Student: The target is a DUF4136 domain-containing protein from an unclassified Wenzhouxiangella.

Target sequence: MYRCLAVILIATLTACGGTQVRPYGEHYSPTLPGEVEVFYSFPHEEHNKIGAVDVKRYKPGFSKPTVYDAVEKLQEAGAELGAHAVVVVDSQNIDDRVIRVTAEAIRWPD

Starting nanobody, numbered sequentially: QVQLVESGGGLVQVGGSLRLSCVVSGSIPGLGIMGWYRQAPGKRREMVADIGAAGRTTYAGSVKGRFTISRDNAKKTSYLQMNNVKPEDTGVYYCRLRSLDEYWGQGTQVTVSS

In silico complex, binder last:
């Protein structure tokens, strides 16, 4: 993952490598990436939308990447926002080796 | 290929206890939400309990306080402990896994006899 030179602006997004997170307001303590659930649709259970996630995943080789290839990046980005889960809202193969996935980060009510 | 295999169903007396297990085999992305649903004859399949990857639980009102869902992430297994069972608990119990995709087991029969 490429990292921006954030020496000057620590509060900015770490967008290097094509990952962006955008909180909708309230800040939450980060969650553990391995425990962030990833869904294709919003749960029926009550939840709060806390931010947006936008990731790009490069996959070398001969098969196009799918959302499955982006799961780890989605979990890491969601965890940075303090999400309990992320819900995929769009995916697009930019080319044969890169997929862009956008998701809504959510938390369960306390 | 992902398969969910339930076990532990059977006959149990009113007021008794039973423990159901569900083992997930195959490779899935992440851990997902594991859960139990049930269907009695002539009724719609209903949610019984869910447990998230971090252990958050949700219960149907009809089972809250009597049933407990738990999971062992290392074994990719969920458990439903059914205590103080009632005749209304009779039905086929289905294991469910929700991650990017949704998976169901074939079901295990639970019959509560008086």
């Amino acid at each position: 993952m490429y990292r921006c030179l954030a020496v000057i602006l620590i509060a900015t997004l770490t967008a290097c490598g094509g990952t962006q997170v955008r909180p909708y307001g309230e800040h939450y303590s980060p969650t553990l990436p391995g425990e962030v659930e990833v869904f294709y649709s919003f749960p029926h259970e009550e939840h709060n939308k806390i931010g947006a996630v936008d990731v790009k995943r490069y996959k070398p080789g001969f098969s196009k990447p799918t959302v499955y290839d982006a799961v780890e990046k989605l979990q890491e980005a969601g965890a940075e926002l303090g999400a309990h889960a992320v819900v995929v809202v769009d995916s697009q193969n930019i080319d044969d080796r890169v997929i862009r996935v956008t998701a809504e980060a959510i938390r369960w009510p306390d | 290929q992902v398969q969910l295999v339930e076990s532990g169903g059977g006959l149990v007396q009113v007021g008794g206890s039973l423990r159901l297990s569900c083992v997930v085999s195959g490779s899935i992305p992440g851990l997902g939400i594991m859960g139990w649903y049930r269907q009695a004859p002539g009724k719609r399949r209903e949610m019984v309990a869910d447990i998230g990857a971090a252990g958050r639980t949700t219960y149907a009102g009809s089972v809250k306080g009597r049933f407990t869902i738990s999971r062992d992430n290392a074994k990719k297994t969920s458990y439903l402990q059914m205590n103080n069972v009632k005749p209304e608990d009779t039905g086929v119990y289905y294991c469910r896994l929700r991650s990017l995709d949704e998976y169901w087991g074939q079901g295990t029969q639970v019959t509560v006899s008086s």

Tutor: All structures and binding outcomes here are computed predictions, not experimental measurements.

Student: What does L31N+L100F do to the nanobody?

Tutor: It is predicted to diminish binding. L31 in CDR1 only grazes the target's G34, but L100 in CDR3 nestles among target residues V38, Y40, V67, Y68 and V71 and makes a backbone hydrogen bond with V38. The variant cannot be placed reliably. Phenylalanine may be too bulky for that hydrophobic site, though either edit could be responsible.

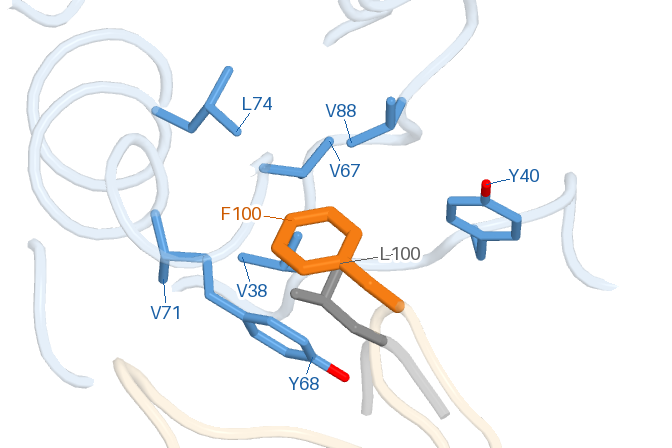
L100F near target V38, Y40, V67, Y68 and V71, with the old side chain gray, the new one orange and the target's residues blue. Throughout, dashed lines are the polar contacts of just the one model drawn; some don't hold up in repeat predictions, and the text doesn't count them.

Student: And R56Y+D101L?

Tutor: This candidate ranks lower, with no dependable pose. In the parent sequence, R56 in CDR2 rests against the target's W108, while D101 in CDR3 touches and hydrogen-bonds to the target's Y68. Leucine's side chain cannot make that bond, a plausible cost that can't be separated from the effect of R56Y.

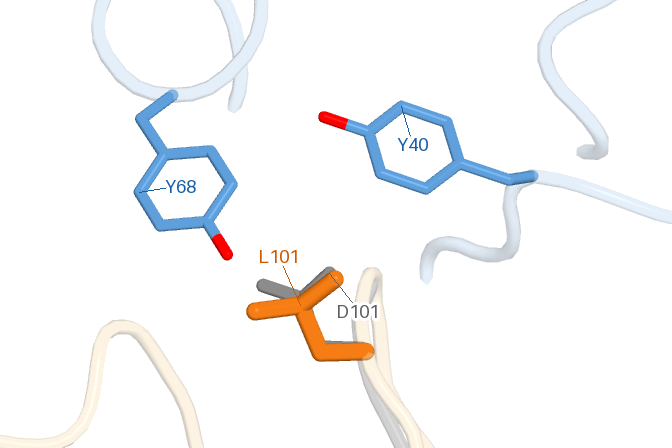
D101L, laid onto the parent's pose, beside target Y40 and Y68.

Student: How about D50K+R98V?

Tutor: The pair is predicted to be harmful, so the starting sequence remains the parent. D50 in CDR2 sits near the target's E45, also negative, and lysine could in principle relieve that repulsion. But valine lacks the reach and polarity of R98 in CDR3, which lies against target F39 and hydrogen-bonds to S41. No reliable complex emerges to show what either edit does.

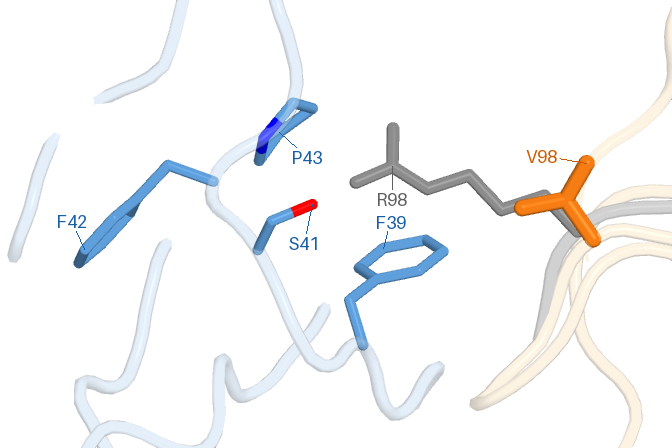
R98V with target F39, S41, F42 and P43.

Student: What happens with G30S+S99G?

Tutor: It is predicted to boost binding and becomes the parent sequence. In CDR1, G30 only brushes the target's Q75, while serine also brushes V38 and V71. Position 99 in CDR3 keeps its light contact with target V38 and F39. Meanwhile R98 trades its hydrogen bonds to S41 for a salt bridge with the target's E45. That charge pairing may help, but neither edit can take the credit alone.

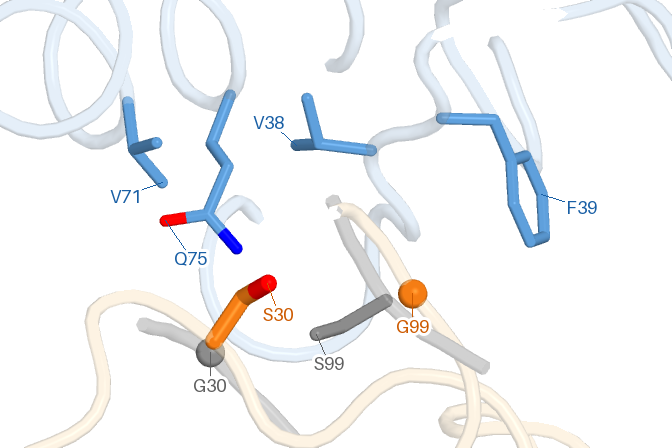
G30S+S99G with target V38, F39, V71 and Q75.

Student: What about Y103R?

Tutor: It ranks higher and is carried forward. Y103 in CDR3 skims the target's Y68, whereas arginine has no lasting target contact, and L100 loses its packing against target F39. These contacts don't explain the gain.

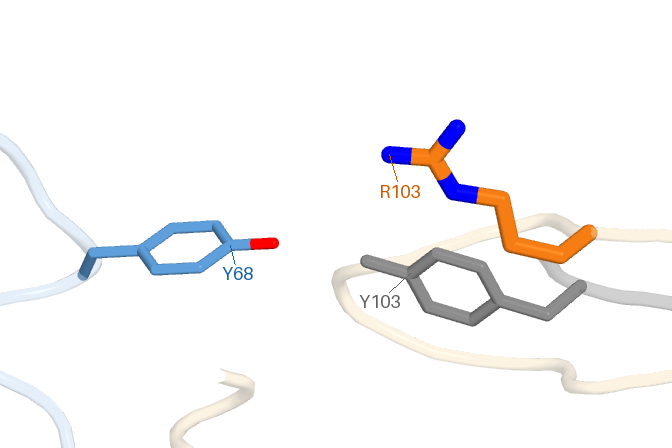
Y103R near target Y68.

Student: And G52F?

Tutor: That edit is predicted to be helpful and joins the parent sequence. G52 in CDR2 hardly reaches the target's E37, but phenylalanine lies against E37, E45 and W108. Its ring probably fills an empty space between tryptophan and the glutamates' carbon stems. R56 also gains a hydrogen bond to the backbone of target P109, and R98 gains one to target H44.

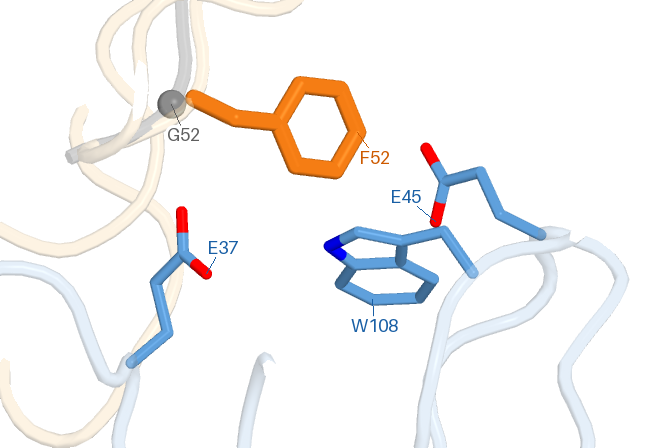
G52F with target E37, E45 and W108.

Student: What does F52I do?

Tutor: It is predicted to diminish binding sharply, so F52 stays. Isoleucine keeps the contact with target W108 but loses E37 and E45. The nanobody's I33 also comes away from E37, and A53 and A54 from target E35, although S30 gains a hydrogen bond to the target's V38 backbone. A shorter, branched side chain seems a poor substitute for the flat ring.

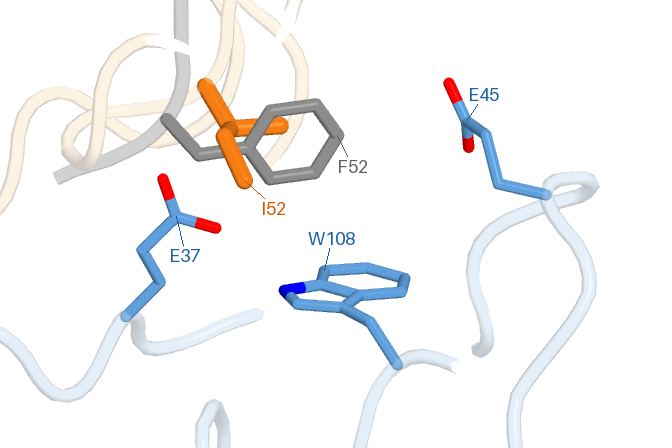
F52I with target E37, E45 and W108.

Student: How does I33G+A54T fare?

Tutor: It ranks far lower. I33 in CDR1 leans on target E37 and F39, while glycine offers only a backbone hydrogen bond to E37. A54 in CDR2 fits against target E35, which threonine merely grazes. R98 gains a salt bridge with E37, and both R98 and L100 settle against F39, but F52 loses E37, R56 loses W108 and R98 loses H44. The pair appears to loosen the fit around CDR2.

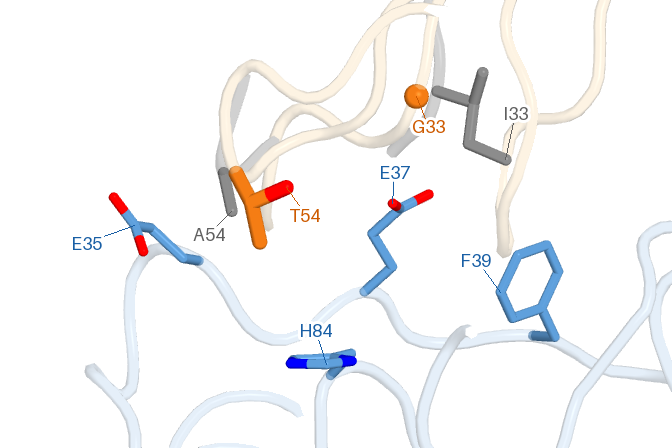
I33G+A54T with target E35, E37, F39 and H84.

Student: And G99D?

Tutor: It is predicted to be very harmful. G99 lies lightly against target V38 and F39, and with aspartate there the complex has no trustworthy pose. A charge may be unwelcome beside those nonpolar residues, or the loop may benefit from glycine's flexibility.

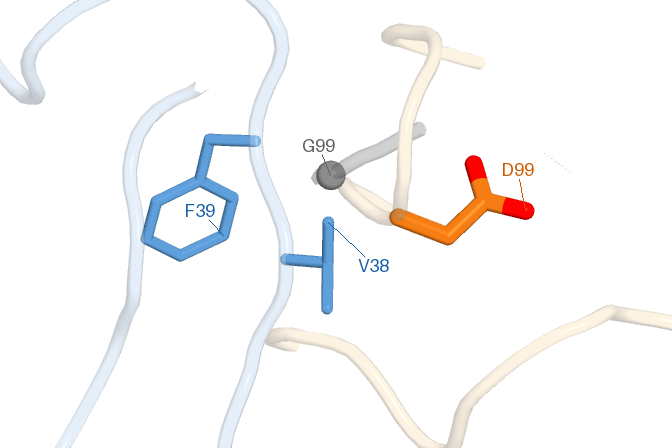
G99D beside target V38 and F39.

Student: What about F52L?

Tutor: This candidate ranks far below the parent sequence. Where phenylalanine meets target E37, E45 and W108, leucine yields no convincing arrangement. Together with F52I, that suggests hydrophobicity alone is not enough here.

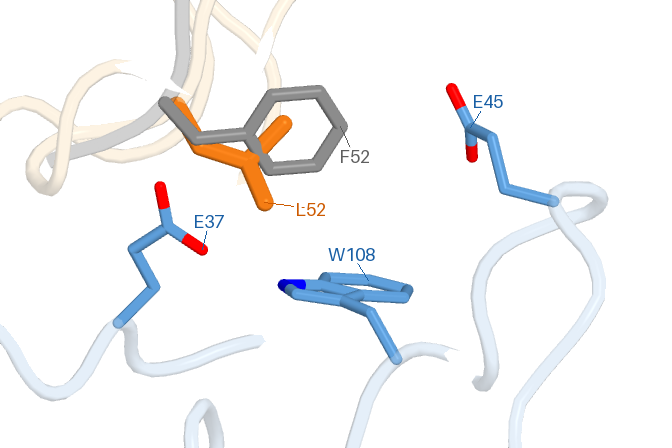
F52L with target E37, E45 and W108.

Student: What comes of E102D?

Tutor: It is predicted to boost binding, and the parent sequence takes it on. Neither glutamate nor the shorter aspartate at this CDR3 position touches the target consistently, so the contacts offer no explanation.

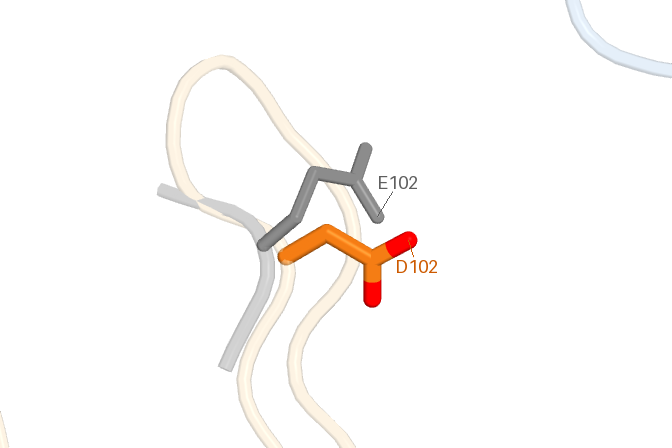
E102D, with no target residue close enough to be drawn.

Student: And D101E+R103Y?

Tutor: It ranks higher and becomes the parent sequence. E101 touches and hydrogen-bonds to the target's Y68 just as D101 does, with the same acidic group on a longer stem. Position 103 returns to tyrosine, with no stable target contact before or after, and the nanobody's P29 loses contact with target V71. The source of the gain is unclear.

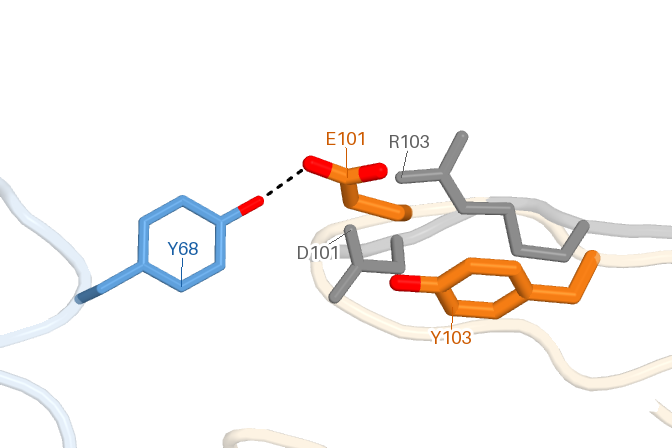
D101E+R103Y near target Y68.

Student: How about F52M?

Tutor: It is predicted to diminish binding greatly. Methionine still reaches target E37, E45 and W108, and the nanobody's I33 even gains contact with W108. Touching the same residues thus doesn't guarantee the same outcome. A rigid aromatic face may fit this spot in a way a flexible chain cannot.

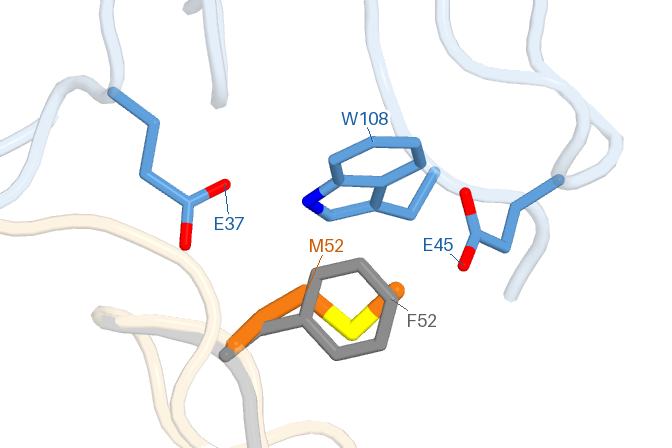
F52M with target E37, E45 and W108.

Student: What does S30N do?

Tutor: It ranks much lower. S30 sits lightly against target V36, V38, V71 and Q75. Asparagine hydrogen-bonds to the backbone of V36 and V38, and P29 regains V71, so the contacts don't account for the drop. Perhaps the larger amide is costly to bury here.

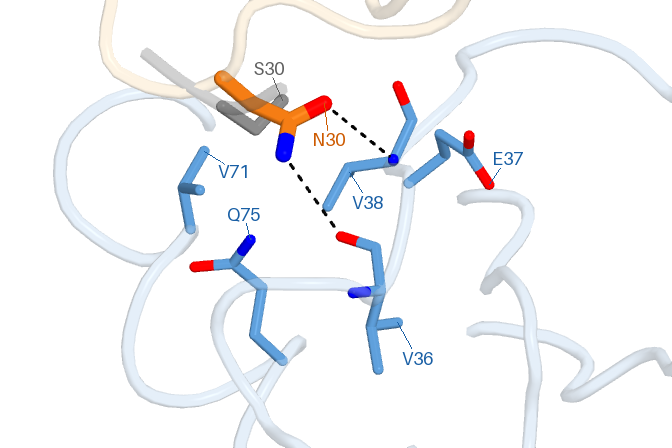
S30N with target V36, E37, V38, V71 and Q75.

Student: And L100N?

Tutor: It is predicted to be strongly harmful. L100 is surrounded by target V38, F39, Y40, V67 and Y68 and holds the backbone hydrogen bond with V38. The asparagine variant cannot be positioned with confidence. Since asparagine is similar in size but polar, the site probably needs a hydrophobic side chain.

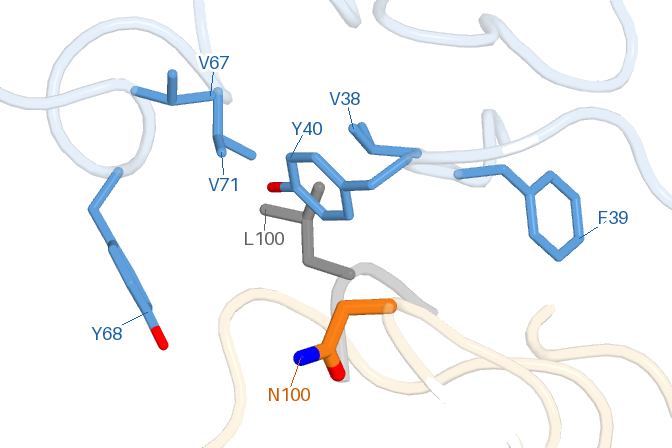
L100N with target V38, F39, Y40, V67, Y68 and V71.

Student: What about R98F?

Tutor: That candidate ranks far lower. R98 forms the salt bridge with the target's E45, which an uncharged ring cannot make, and no credible pose results. Losing the charge pairing is a likely cause, though the earlier R98V failure involves a second edit and a parent without that bridge.

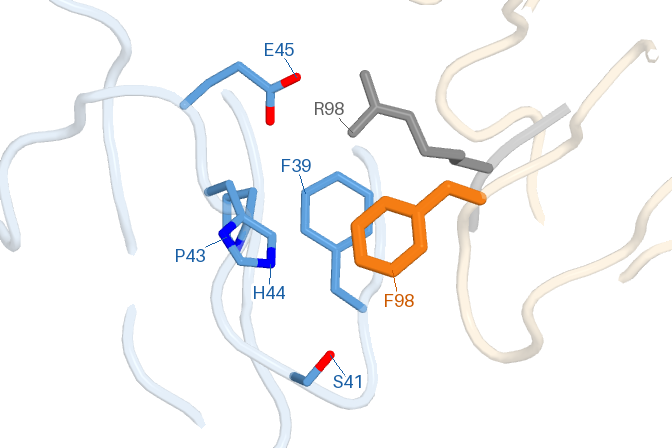
R98F with target F39, S41, P43, H44 and E45.

Student: Which design is best overall?

Tutor: The one carrying G30S+G52F+S99G+D101E+E102D. It ranks far above the start, and its interface is predicted with confidence.

Final nanobody: QVQLVESGGGLVQVGGSLRLSCVVSGSIPSLGIMGWYRQAPGKRREMVADIFAAGRTTYAGSVKGRFTISRDNAKKTSYLQMNNVKPEDTGVYYCRLRGLEDYWGQGTQVTVSS

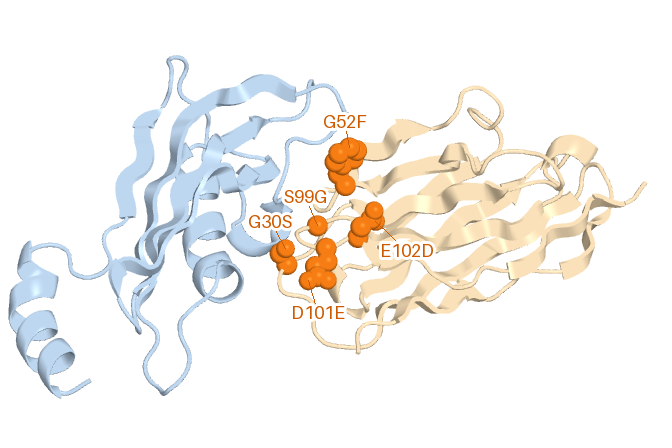
The whole final complex, with the target pale blue, the nanobody pale orange and side chains that differ from the start as orange spheres.

Student: So what does this target want from a binder?

Tutor: The predictions favor an interface built around the target's strand from E37 to F39. In CDR3, they favor leucine at 100, bonded to the V38 backbone and tucked among V38, F39, Y40, V67 and Y68. They also favor arginine at 98 to pair with target E45, and an acidic side chain at 101 to hydrogen-bond with target Y68.

In CDR2, they favor phenylalanine at 52 against target E37, E45 and W108. Around it, the small A53 and A54 meet target E35, A53 bonds through its backbone to E37, and R56 reaches W108 and P109. In CDR1, P29 rests on target Y68 and I33 on F39. Serine at 30 and glycine at 99 are favored as a pair, and aspartate at 102 is preferred for reasons the contacts don't reveal.

The predictions disfavor isoleucine, leucine or methionine at 52, asparagine at 30 or 100, aspartate at 99 and phenylalanine at 98. Extra hydrogen bonds or contacts alone are no reason to expect stronger binding.